# Fitting a nanobody to a hydrolase surface

How does a binder cover a patch where aromatic and aliphatic side chains lie among charged groups and exposed backbone? Burying nonpolar surface is generally favorable, but a polar group stripped of water needs a new partner. A site spanning strands, helices and loops on 2-hydroxy-6-oxo-6-phenylhexa-2,4-dienoate hydrolase poses this problem for a nanobody.

Target sequence: MKFYRLGKKENPVIFLLPGTCCHWKANFGGVIPLLTDVFQVVCVSYDGFDETEQTEFPDMLTETKRLESYIQKKFGGRICAAYGCSLGGSFVGLLIQRRKIQIEHGILGSSDLDQAGALKAGLEAALISGILARMFRKGTLPGFMKKRLEKKPPKEQEYYQKMLEMFGVGSTRMSFVTVRSIRRQFYSDLVTPLETDISVPGTTIHCFYAAKMGEEYLQRYQKHFRQPDIRRQELQHEELLVSYPEKWAEEVKSCCGLLHL

Starting nanobody: QLQLVESGGGLVQAGGSMRLSCAASRNDDYAEYGWHRQAPGKQRELVAKIFFGYTNYADSVKGRFTISRDNTKNTVYLQMNSLKVEDTAVYYCAALDLSDGEDYWGQGTQVTVSS

Predicted starting complex, target first:
């Protein structure tokens, strides 16, 4: 697991946790400069998803322990914030519930917090890993997905194009990623339990709720967290991050009390 | 410590094209590079910026200007097409080194667009 530290050392520390199968540069490269004015930004690069290393993704719990060890060693076990993009929100939840480090502000970005039994999770991970591995190796969409995208309204095409760029589609730069790493990440995210009614003194939990995902995701945030700060957006999954990066940065700063109005 | 030197400015007719270059004294993959401009009697404004290939443009130049970076030459470019008289300004190269949070500026290059 690799960590990239940017911004002034005296600034409050924020960790940026990538989404499923995302490279940290593709996930956060467009927003890092919008945060470094008030934060020391630590970009996390998961095992199996960093081209400078010969690693494979192990599972969610092992990676969480590696995150905790780094935070303990480099920041004395305390950080201002952690932002999780999609799957990264599951990591934020795990970091908070384990209480091995202090996080003042945990921010979940459009996280689905899906849970499944081992059999269903195994089948879904196997299917998804095959599709994503092909997309990474070829650097293009499967033809049926491309045809479906071409039929959408122009505004939706722009959003989906930005989502594909976030996944690294359009080049072979992700071709180093193994099917095993993809499968392990999907599987372990589905089977790693997240507690209910999580409340940790000194921690505020913020949920960027993308309302176009559906009301069941709001119910998941309210199930897992006691009195979470729900920030409702009339947007699609991660649309705030990929389509409205300046507003995204304002919302993140607002969560931490660092936005001046 | 990081030094930025602009080149490629001068006189161009409206509707023409020009390419500005900014040579950096070292390679810095963790710098956000940008072009700013200051017209006579006006405040300095952002024109374009680039970080890890992610670009952002002022509304007044979108579709006409393109920022790019050549890491092998430690050089940042601003390709300016369909130039207007309103684009007349001193153009400054800037870098925000995100690893330490320090700002660096070049001395500027004059661009004059004649009708």
């Amino acid at each position: 697991m690799k960590f990239y530290r940017l911004g002034k050392k005296e600034n409050p520390v924020i960790f940026l946790l990538p989404g499923t199968c995302c490279h940290w540069k593709a996930n956060f490269g467009g927003v890092i400069p919008l945060l470094t004015d008030v934060f020391q930004v630590v970009c996390v690069s998961y095992d199996g998803f960093d081209e400078t290393e010969q690693t494979e993704f192990p599972d969610m719990l092992t990676e969480t322990k590696r995150l905790e060890s780094y935070i303990q060693k480099k920041f004395g076990g305390r950080i201002c914030a952690a932002y999780g993009c999609s799957l990264g929100g599951s990591f934020v939840g795990l970091l908070i519930q384990r209480r091995k480090i202090q996080i003042e502000h945990g921010i979940l970005g459009s996280s689905d917090l899906d849970q499944a039994g081992a059999l269903k999770a195994g089948l879904e991970a196997a299917l998804i890993s095959g599709i994503l591995a092909r997309m990474f190796r070829k650097g293009t969409l499967p033809g049926f997905m491309k045809k479906r995208l071409e039929k959408k309204p122009p505004k939706e095409q722009e959003y989906y194009q930005k989502m594909l760029e976030m996944f690294g589609v359009g080049s072979t730069r992700m071709s180093f990623v193994t099917v095993r790493s993809i499968r392990r990440q999907f599987y372990s995210d589905l089977v790693t339990p997240l507690e209910t009614d999580i409340s940790v003194p000194g921690t505020t939990i913020h949920c960027f709720y993308a309302a176009k995902m559906g009301e069941e995701y709001l119910q998941r945030y309210q199930k897992h967290f006691r009195q979470p700060d729900i920030r409702r957006q009339e947007l699609q999954h991660e649309e705030l991050l990929v389509s409205y990066p300046e507003k995204w940065a304002e919302e993140v700063k607002s969560c931490c009390g660092l936005l001046h109005l | 410590q990081l030094q930025l030197v602009e080149s490629g400015g001068g006189l161009v007719q409206a509707g023409g094209s020009m390419r500005l270059s900014c040579a950096a004294s070292r390679n810095d993959d963790y710098a956000e590079y940008g072009w700013h401009r200051q017209a006579p009697g006006k405040q300095r404004e952002l024109v374009a910026k680039i970080f890890f290939g992610y670009t952002n443009y002022a509304d007044s130049v979108k579709g006409r200007f393109t920022i790019s970076r050549d890491n092998t030459k430690n050089t940042v470019y601003l390709q300016m097409n369909s130039l207007k008289v309103e684009d007349t300004a001193v153009y400054y190269c800037a870098a925000l080194d995100l690893s330490d949070g320090e700002d660096y500026w070049g001395q500027g290059t004059q661009v004059t667009v004649s009708s």

All structures and binding effects here come from computation rather than experiment. Residues are numbered sequentially along each chain, not by an antibody scheme. Each variant is made from, and compared with, the best design so far, called the working design.

## Phenylalanine in place of Tyr30

In the binder's CDR1 loop, Tyr30 rests against the target's strand residues Tyr4 and Leu6. What happens when phenylalanine takes its place, removing the hydroxyl?

The variant is predicted to bind better and becomes the working design. Phe30 keeps those partners and also reaches the target's Trp24. A less polar ring may settle more easily among these largely hydrophobic neighbors.

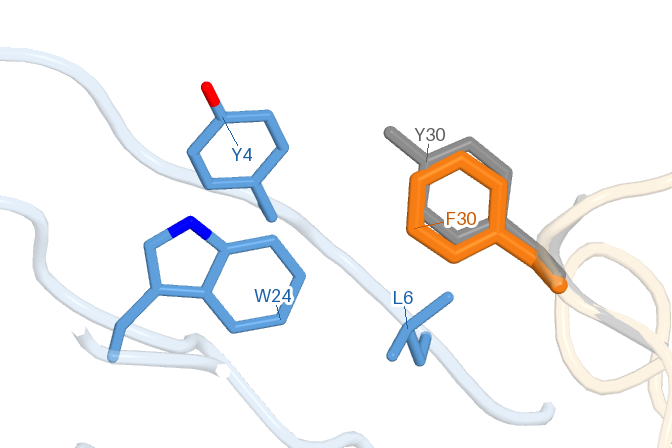
Phenylalanine (orange) in place of the binder's Tyr30 (gray), with target residues Tyr4, Leu6 and Trp24 in blue. The close-ups each come from a single predicted structure, whose polar contacts are dashed; the text goes by what most predictions agree on, which may be fewer bonds.

## Methionine in place of Gly101

Gly101, in CDR3, only grazes the target's Lys8. How does the long, flexible side chain of methionine fare here?

It outperforms glycine in silico by a wide margin and is carried forward. Met101 lies against the target's Gly7, Lys8 and Thr36. It probably covers surface that glycine leaves open, and even lysine offers a hydrocarbon stem to a nonpolar neighbor.

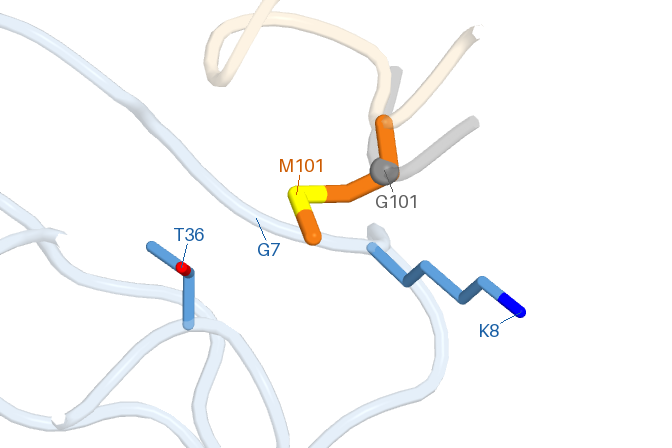
Methionine in place of Gly101, beside the target's Gly7, Lys8 and Thr36.

## Tyrosine in place of Phe30

The binder's Phe30 contacts the target's Tyr4, Leu6 and Trp24. With Met101 present, does returning to tyrosine matter?

Predicted binding is about the same, and the working design keeps Phe30. Tyr30 touches Leu6 and Trp24, though no longer Tyr4. Phenylalanine's earlier advantage thus seems to depend on context, and either ring can serve.

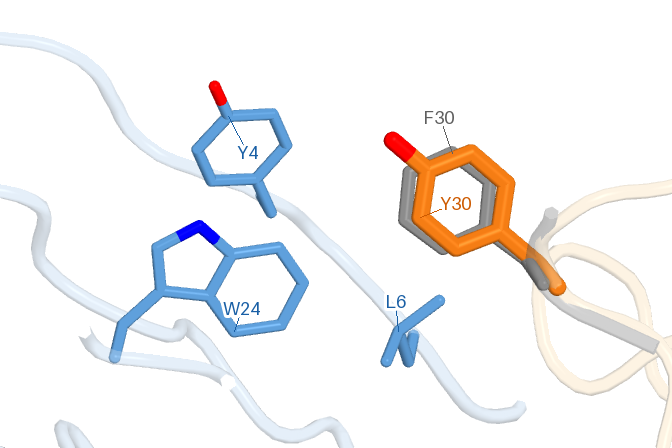
Tyrosine in place of Phe30, with the target's Tyr4, Leu6 and Trp24.

## Asparagine in place of Leu98

Leu98 of CDR3 sits against the target's Leu6 and Pro33, and its backbone hydrogen-bonds to that of the target's Gly7. What follows from introducing asparagine, similar in size but polar?

This variant is predicted to bind far worse, so Leu98 stays. No reliable bound arrangement emerges, leaving the new contacts unknown. An amide would plausibly lose water here without finding compensation among leucine's nonpolar neighbors.

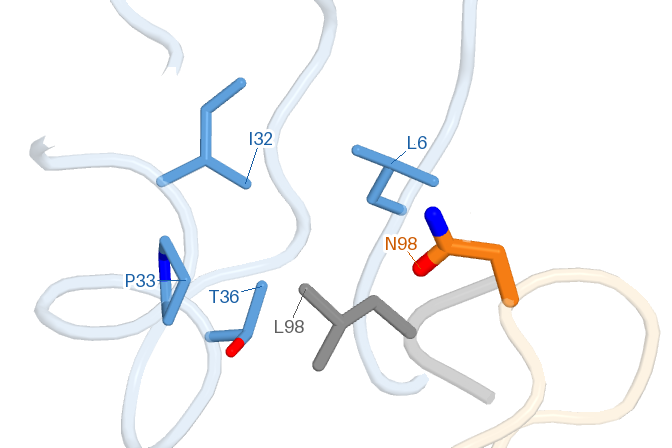
Asparagine in place of Leu98, laid onto the earlier design's pose near the target's Leu6, Ile32, Pro33 and Thr36.

## Aspartate in place of Leu98

Aspartate brings a negative charge to the same position, where leucine meets the target's Leu6, Gly7 and Pro33. How does it compare with leucine?

It too underperforms severely in silico and is dropped. The binder again cannot be placed with confidence. Both replacements have the backbone groups needed for the bond to Gly7, which suggests that leucine's hydrophobic side chain is what is missed.

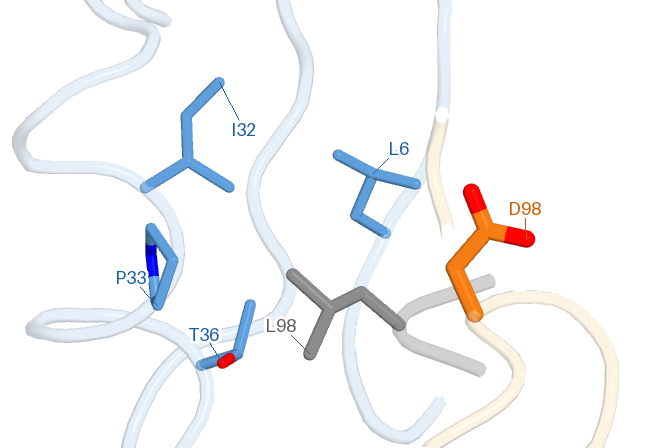
Aspartate in place of Leu98, overlaid on the earlier design's pose with the target's Leu6, Ile32, Pro33 and Thr36.

## Leucine in place of Phe51, threonine in place of Asn56

In CDR2, Phe51 leans on the target's helical Ile32 and Pro33, while Asn56 brushes the target's Glu246. What do leucine at 51 and threonine at 56 do together?

The pair is predicted to bind worse, and neither is kept. Leu51 retains only Pro33, and Thr56 has no lasting contact. Elsewhere, the binder's Phe52 gains the target's Gly29, but its Leu98 loses Pro33. Thinner coverage of the helix is a plausible cause, although the mutations' effects cannot be separated.

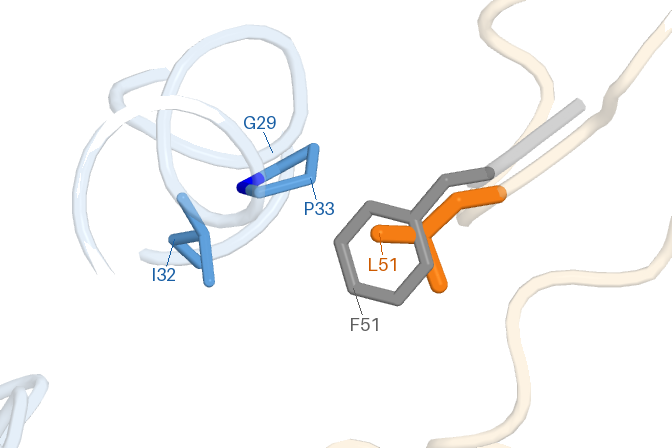
Leucine in place of Phe51, with the target's Gly29, Ile32 and Pro33.

## Phenylalanine in place of Tyr54, lysine in place of Leu96

Tyr54 of CDR2 covers the target's Gly29 and Gly30 and hydrogen-bonds to the backbone of its Ala26. Leu96 of CDR3 makes no consistent target contact. What if they become phenylalanine and lysine, respectively?

The variant outperforms the working design in silico, and both mutations are carried forward. Phe54 trades the hydrogen bond for packing against Ala26 and still covers the glycines, while the binder's Phe51 and Phe52 both gain Gly29. The rings may fit more closely over this loop, where glycines leave the backbone accessible. Lys96 does not steadily touch the target but could act indirectly, so neither mutation earns sole credit.

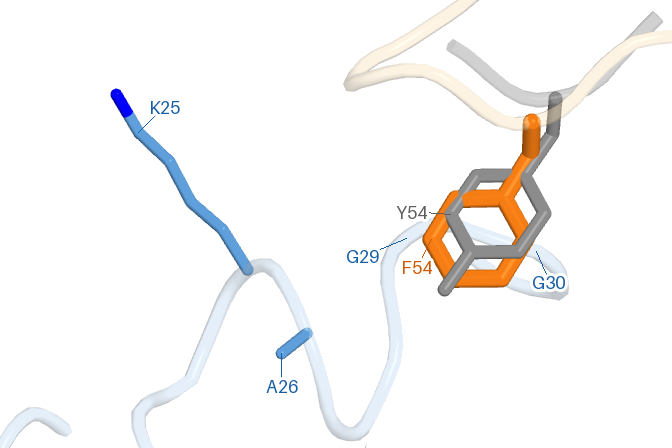
Phenylalanine in place of Tyr54, with the target's Lys25, Ala26, Gly29 and Gly30.

## Tyrosine in place of Asp29

The binder's Asp29, in CDR1, has no steady partner on the target. What does a tyrosine ring do in its place?

The variant is predicted to bind far worse, with no dependable model of the complex, and Asp29 remains. The contacts do not explain this, though aspartate might help shape the loop that presents Phe30.

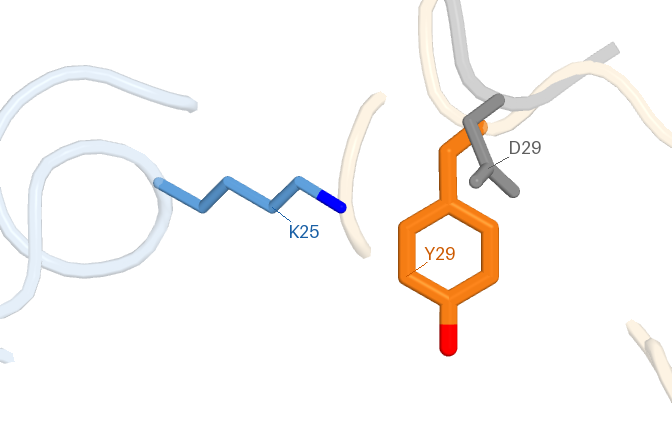
Tyrosine in place of Asp29, superimposed on the earlier design's pose near the target's Lys25.

## Histidine in place of Met101

The binder's Met101 spans the target's Gly7, Lys8 and Thr36. How does histidine, a polar ring, compare?

Histidine underperforms in silico, so methionine stays. His101 keeps Lys8 and Thr36 and adds a hydrogen bond to the Thr36 backbone, but it loses Gly7, and the binder's Phe30 parts from the target's Tyr4. The new bond apparently fails to repay the lost packing and the cost of shedding water.

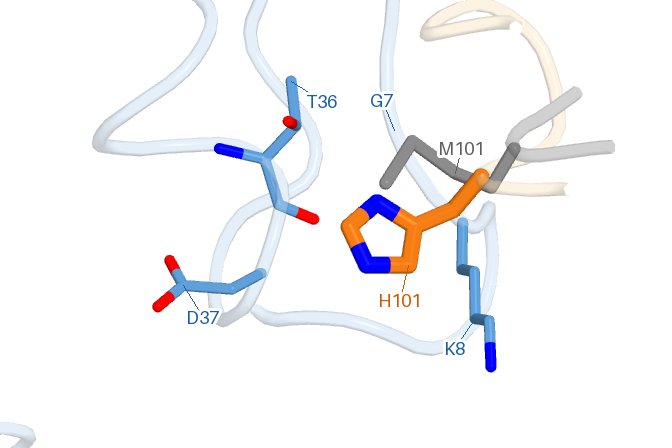
Histidine in place of Met101, with the target's Gly7, Lys8, Thr36 and Asp37.

## Phenylalanine in place of Glu32

Glu32 of CDR1 rests on the target's Pro33. What is the effect of exchanging this acid for phenylalanine?

The result is predicted to bind worse and is set aside. Phe32 also touches only Pro33, so the contacts offer no clear explanation. Perhaps the position is partly exposed, letting glutamate pack with its stem while its charge stays in water.

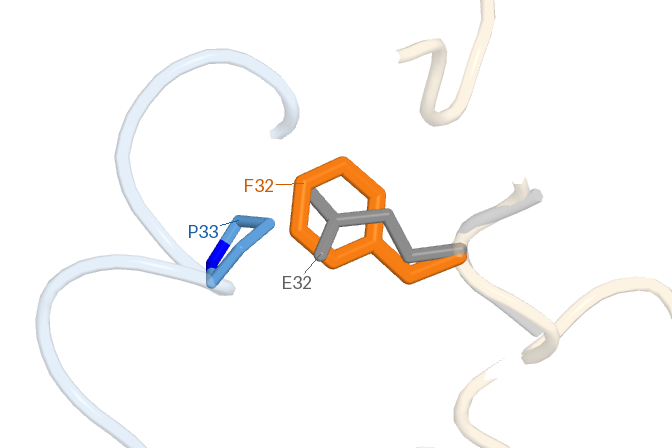
Phenylalanine in place of Glu32, beside the target's Pro33.

## Leucine in place of Phe52, threonine in place of Ser99

Phe52 of CDR2 meets the target's Trp24, Lys25 and Gly29, while Ser99 of CDR3 skims the target's Arg5, Leu6 and Gly7. How do leucine at 52 and threonine at 99 fare?

They roughly match the working design in silico, so it stays unchanged. Each new residue keeps its predecessor's contacts. Position 52 seems able to use nonaromatic hydrophobic bulk, at least alongside Thr99.

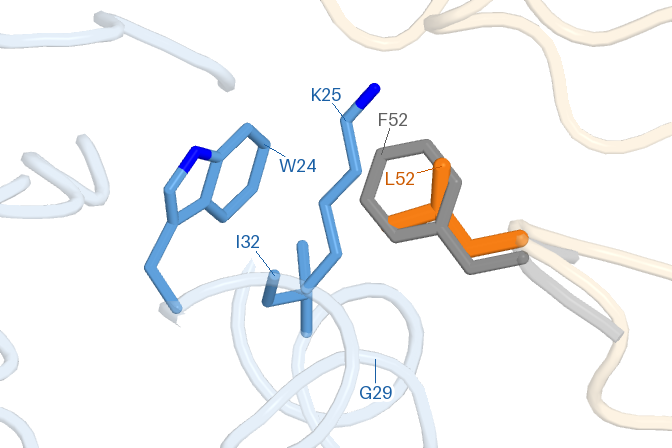
Leucine in place of Phe52, with the target's Trp24, Lys25, Gly29 and Ile32.

## Leucine in place of Glu32, tyrosine in place of Phe54

The binder's Glu32 touches the target's Pro33, and its Phe54 lies over the target's Ala26, Gly29 and Gly30. What comes of pairing leucine at 32 with tyrosine at 54?

This combination underperforms in silico and is not adopted. Leu32 hardly reaches Pro33, and Tyr54 exchanges packing on Ala26 for the backbone hydrogen bond while keeping the glycines. Either mutation could be responsible, but restoring that bond evidently does not secure a gain.

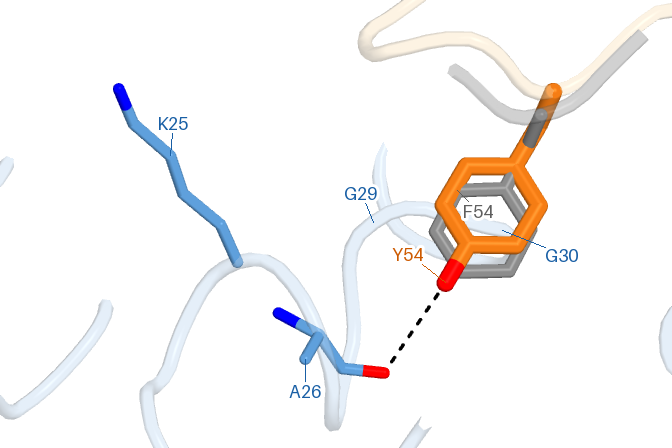
Tyrosine in place of Phe54, with the target's Lys25, Ala26, Gly29 and Gly30.

## Valine in place of Phe30

The binder's Phe30 bridges the target's Tyr4, Leu6 and Trp24. What happens with valine, also hydrophobic but short and branched?

It is predicted to bind far worse, and Phe30 is retained. The bound arrangement is too uncertain to read contacts from. Since phenylalanine and tyrosine both serve here, the position probably needs a ring's reach and broad face.

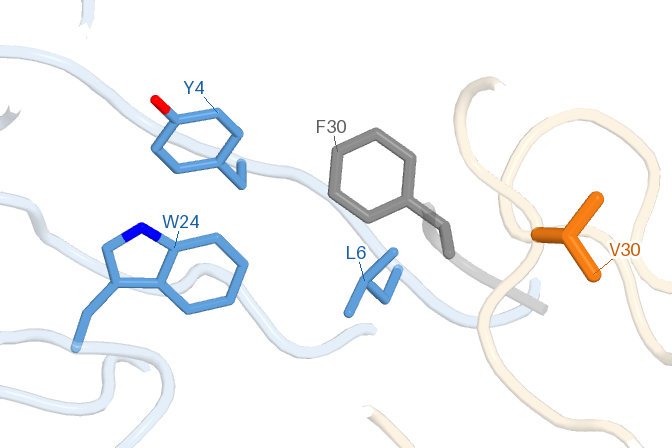
Valine in place of Phe30, laid onto the earlier design's pose with the target's Tyr4, Leu6 and Trp24.

## Histidine in place of Phe52

The binder's Phe52 sits against the target's Trp24, Lys25 and Gly29. How does histidine's smaller, more polar ring perform?

The variant underperforms in silico, leaving Phe52 in place. His52 holds only Lys25, and a new salt bridge from the binder's Asp29 to that lysine does not make up the difference. Given that leucine appears tolerated, hydrophobicity likely matters more here than aromaticity.

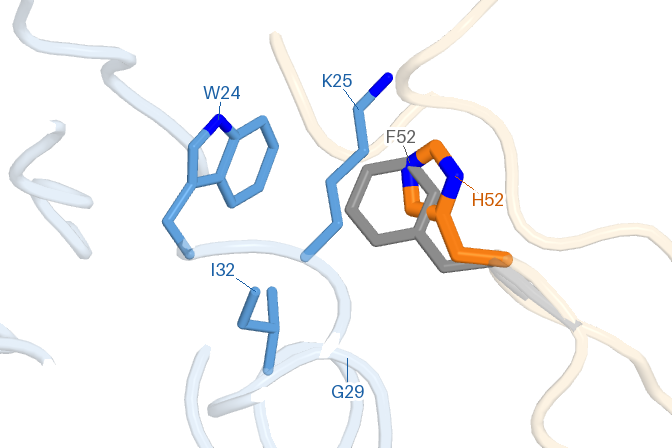
Histidine in place of Phe52, with the target's Trp24, Lys25, Gly29 and Ile32.

## What this target wants from a binder

The best design overall carries Phe30, Phe54, Lys96 and Met101. It is predicted to bind far better than the start, with a confidently modelled interface.

Final nanobody: QLQLVESGGGLVQAGGSMRLSCAASRNDDFAEYGWHRQAPGKQRELVAKIFFGFTNYADSVKGRFTISRDNTKNTVYLQMNSLKVEDTAVYYCAAKDLSDMEDYWGQGTQVTVSS

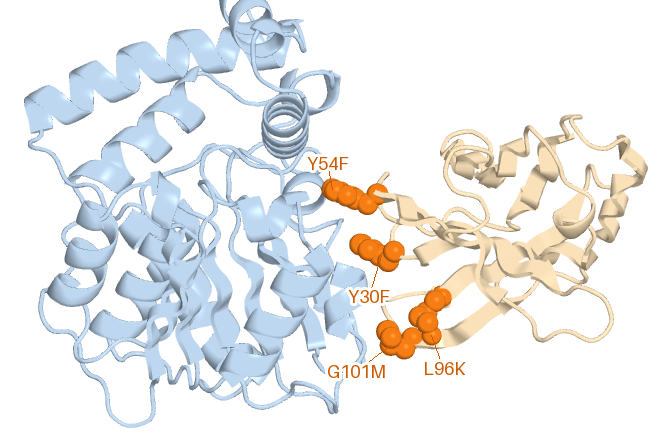
The whole final complex, with the target pale blue, the binder pale orange and side chains that differ from the start as orange spheres.

The predictions favor hydrophobic coverage from all three binder loops. In CDR1, they favor an aromatic ring at 30 against the target's Tyr4, Leu6 and Trp24. In CDR3, they favor leucine at 98, resting on the target's Pro33 and bonded through its backbone to Gly7, and methionine at 101 across the target's Gly7, Lys8 and Thr36.

In CDR2, they favor a nonpolar side chain at 52 beside the target's Trp24, with phenylalanines at 51, on the target's Ile32 and Pro33, and at 54, over its Gly29 and Gly30. The evidence for 51 and 54, as for Lys96, comes only from paired mutations.

The predictions most strongly disfavor asparagine or aspartate at binder position 98, valine at 30 and tyrosine at 29. They also disfavor histidine at 52 or 101, despite the polar bonds gained. Nor do they reward hydrophobicity everywhere: Asp29 and Glu32 remain preferred beside the binder's nonpolar contact surface.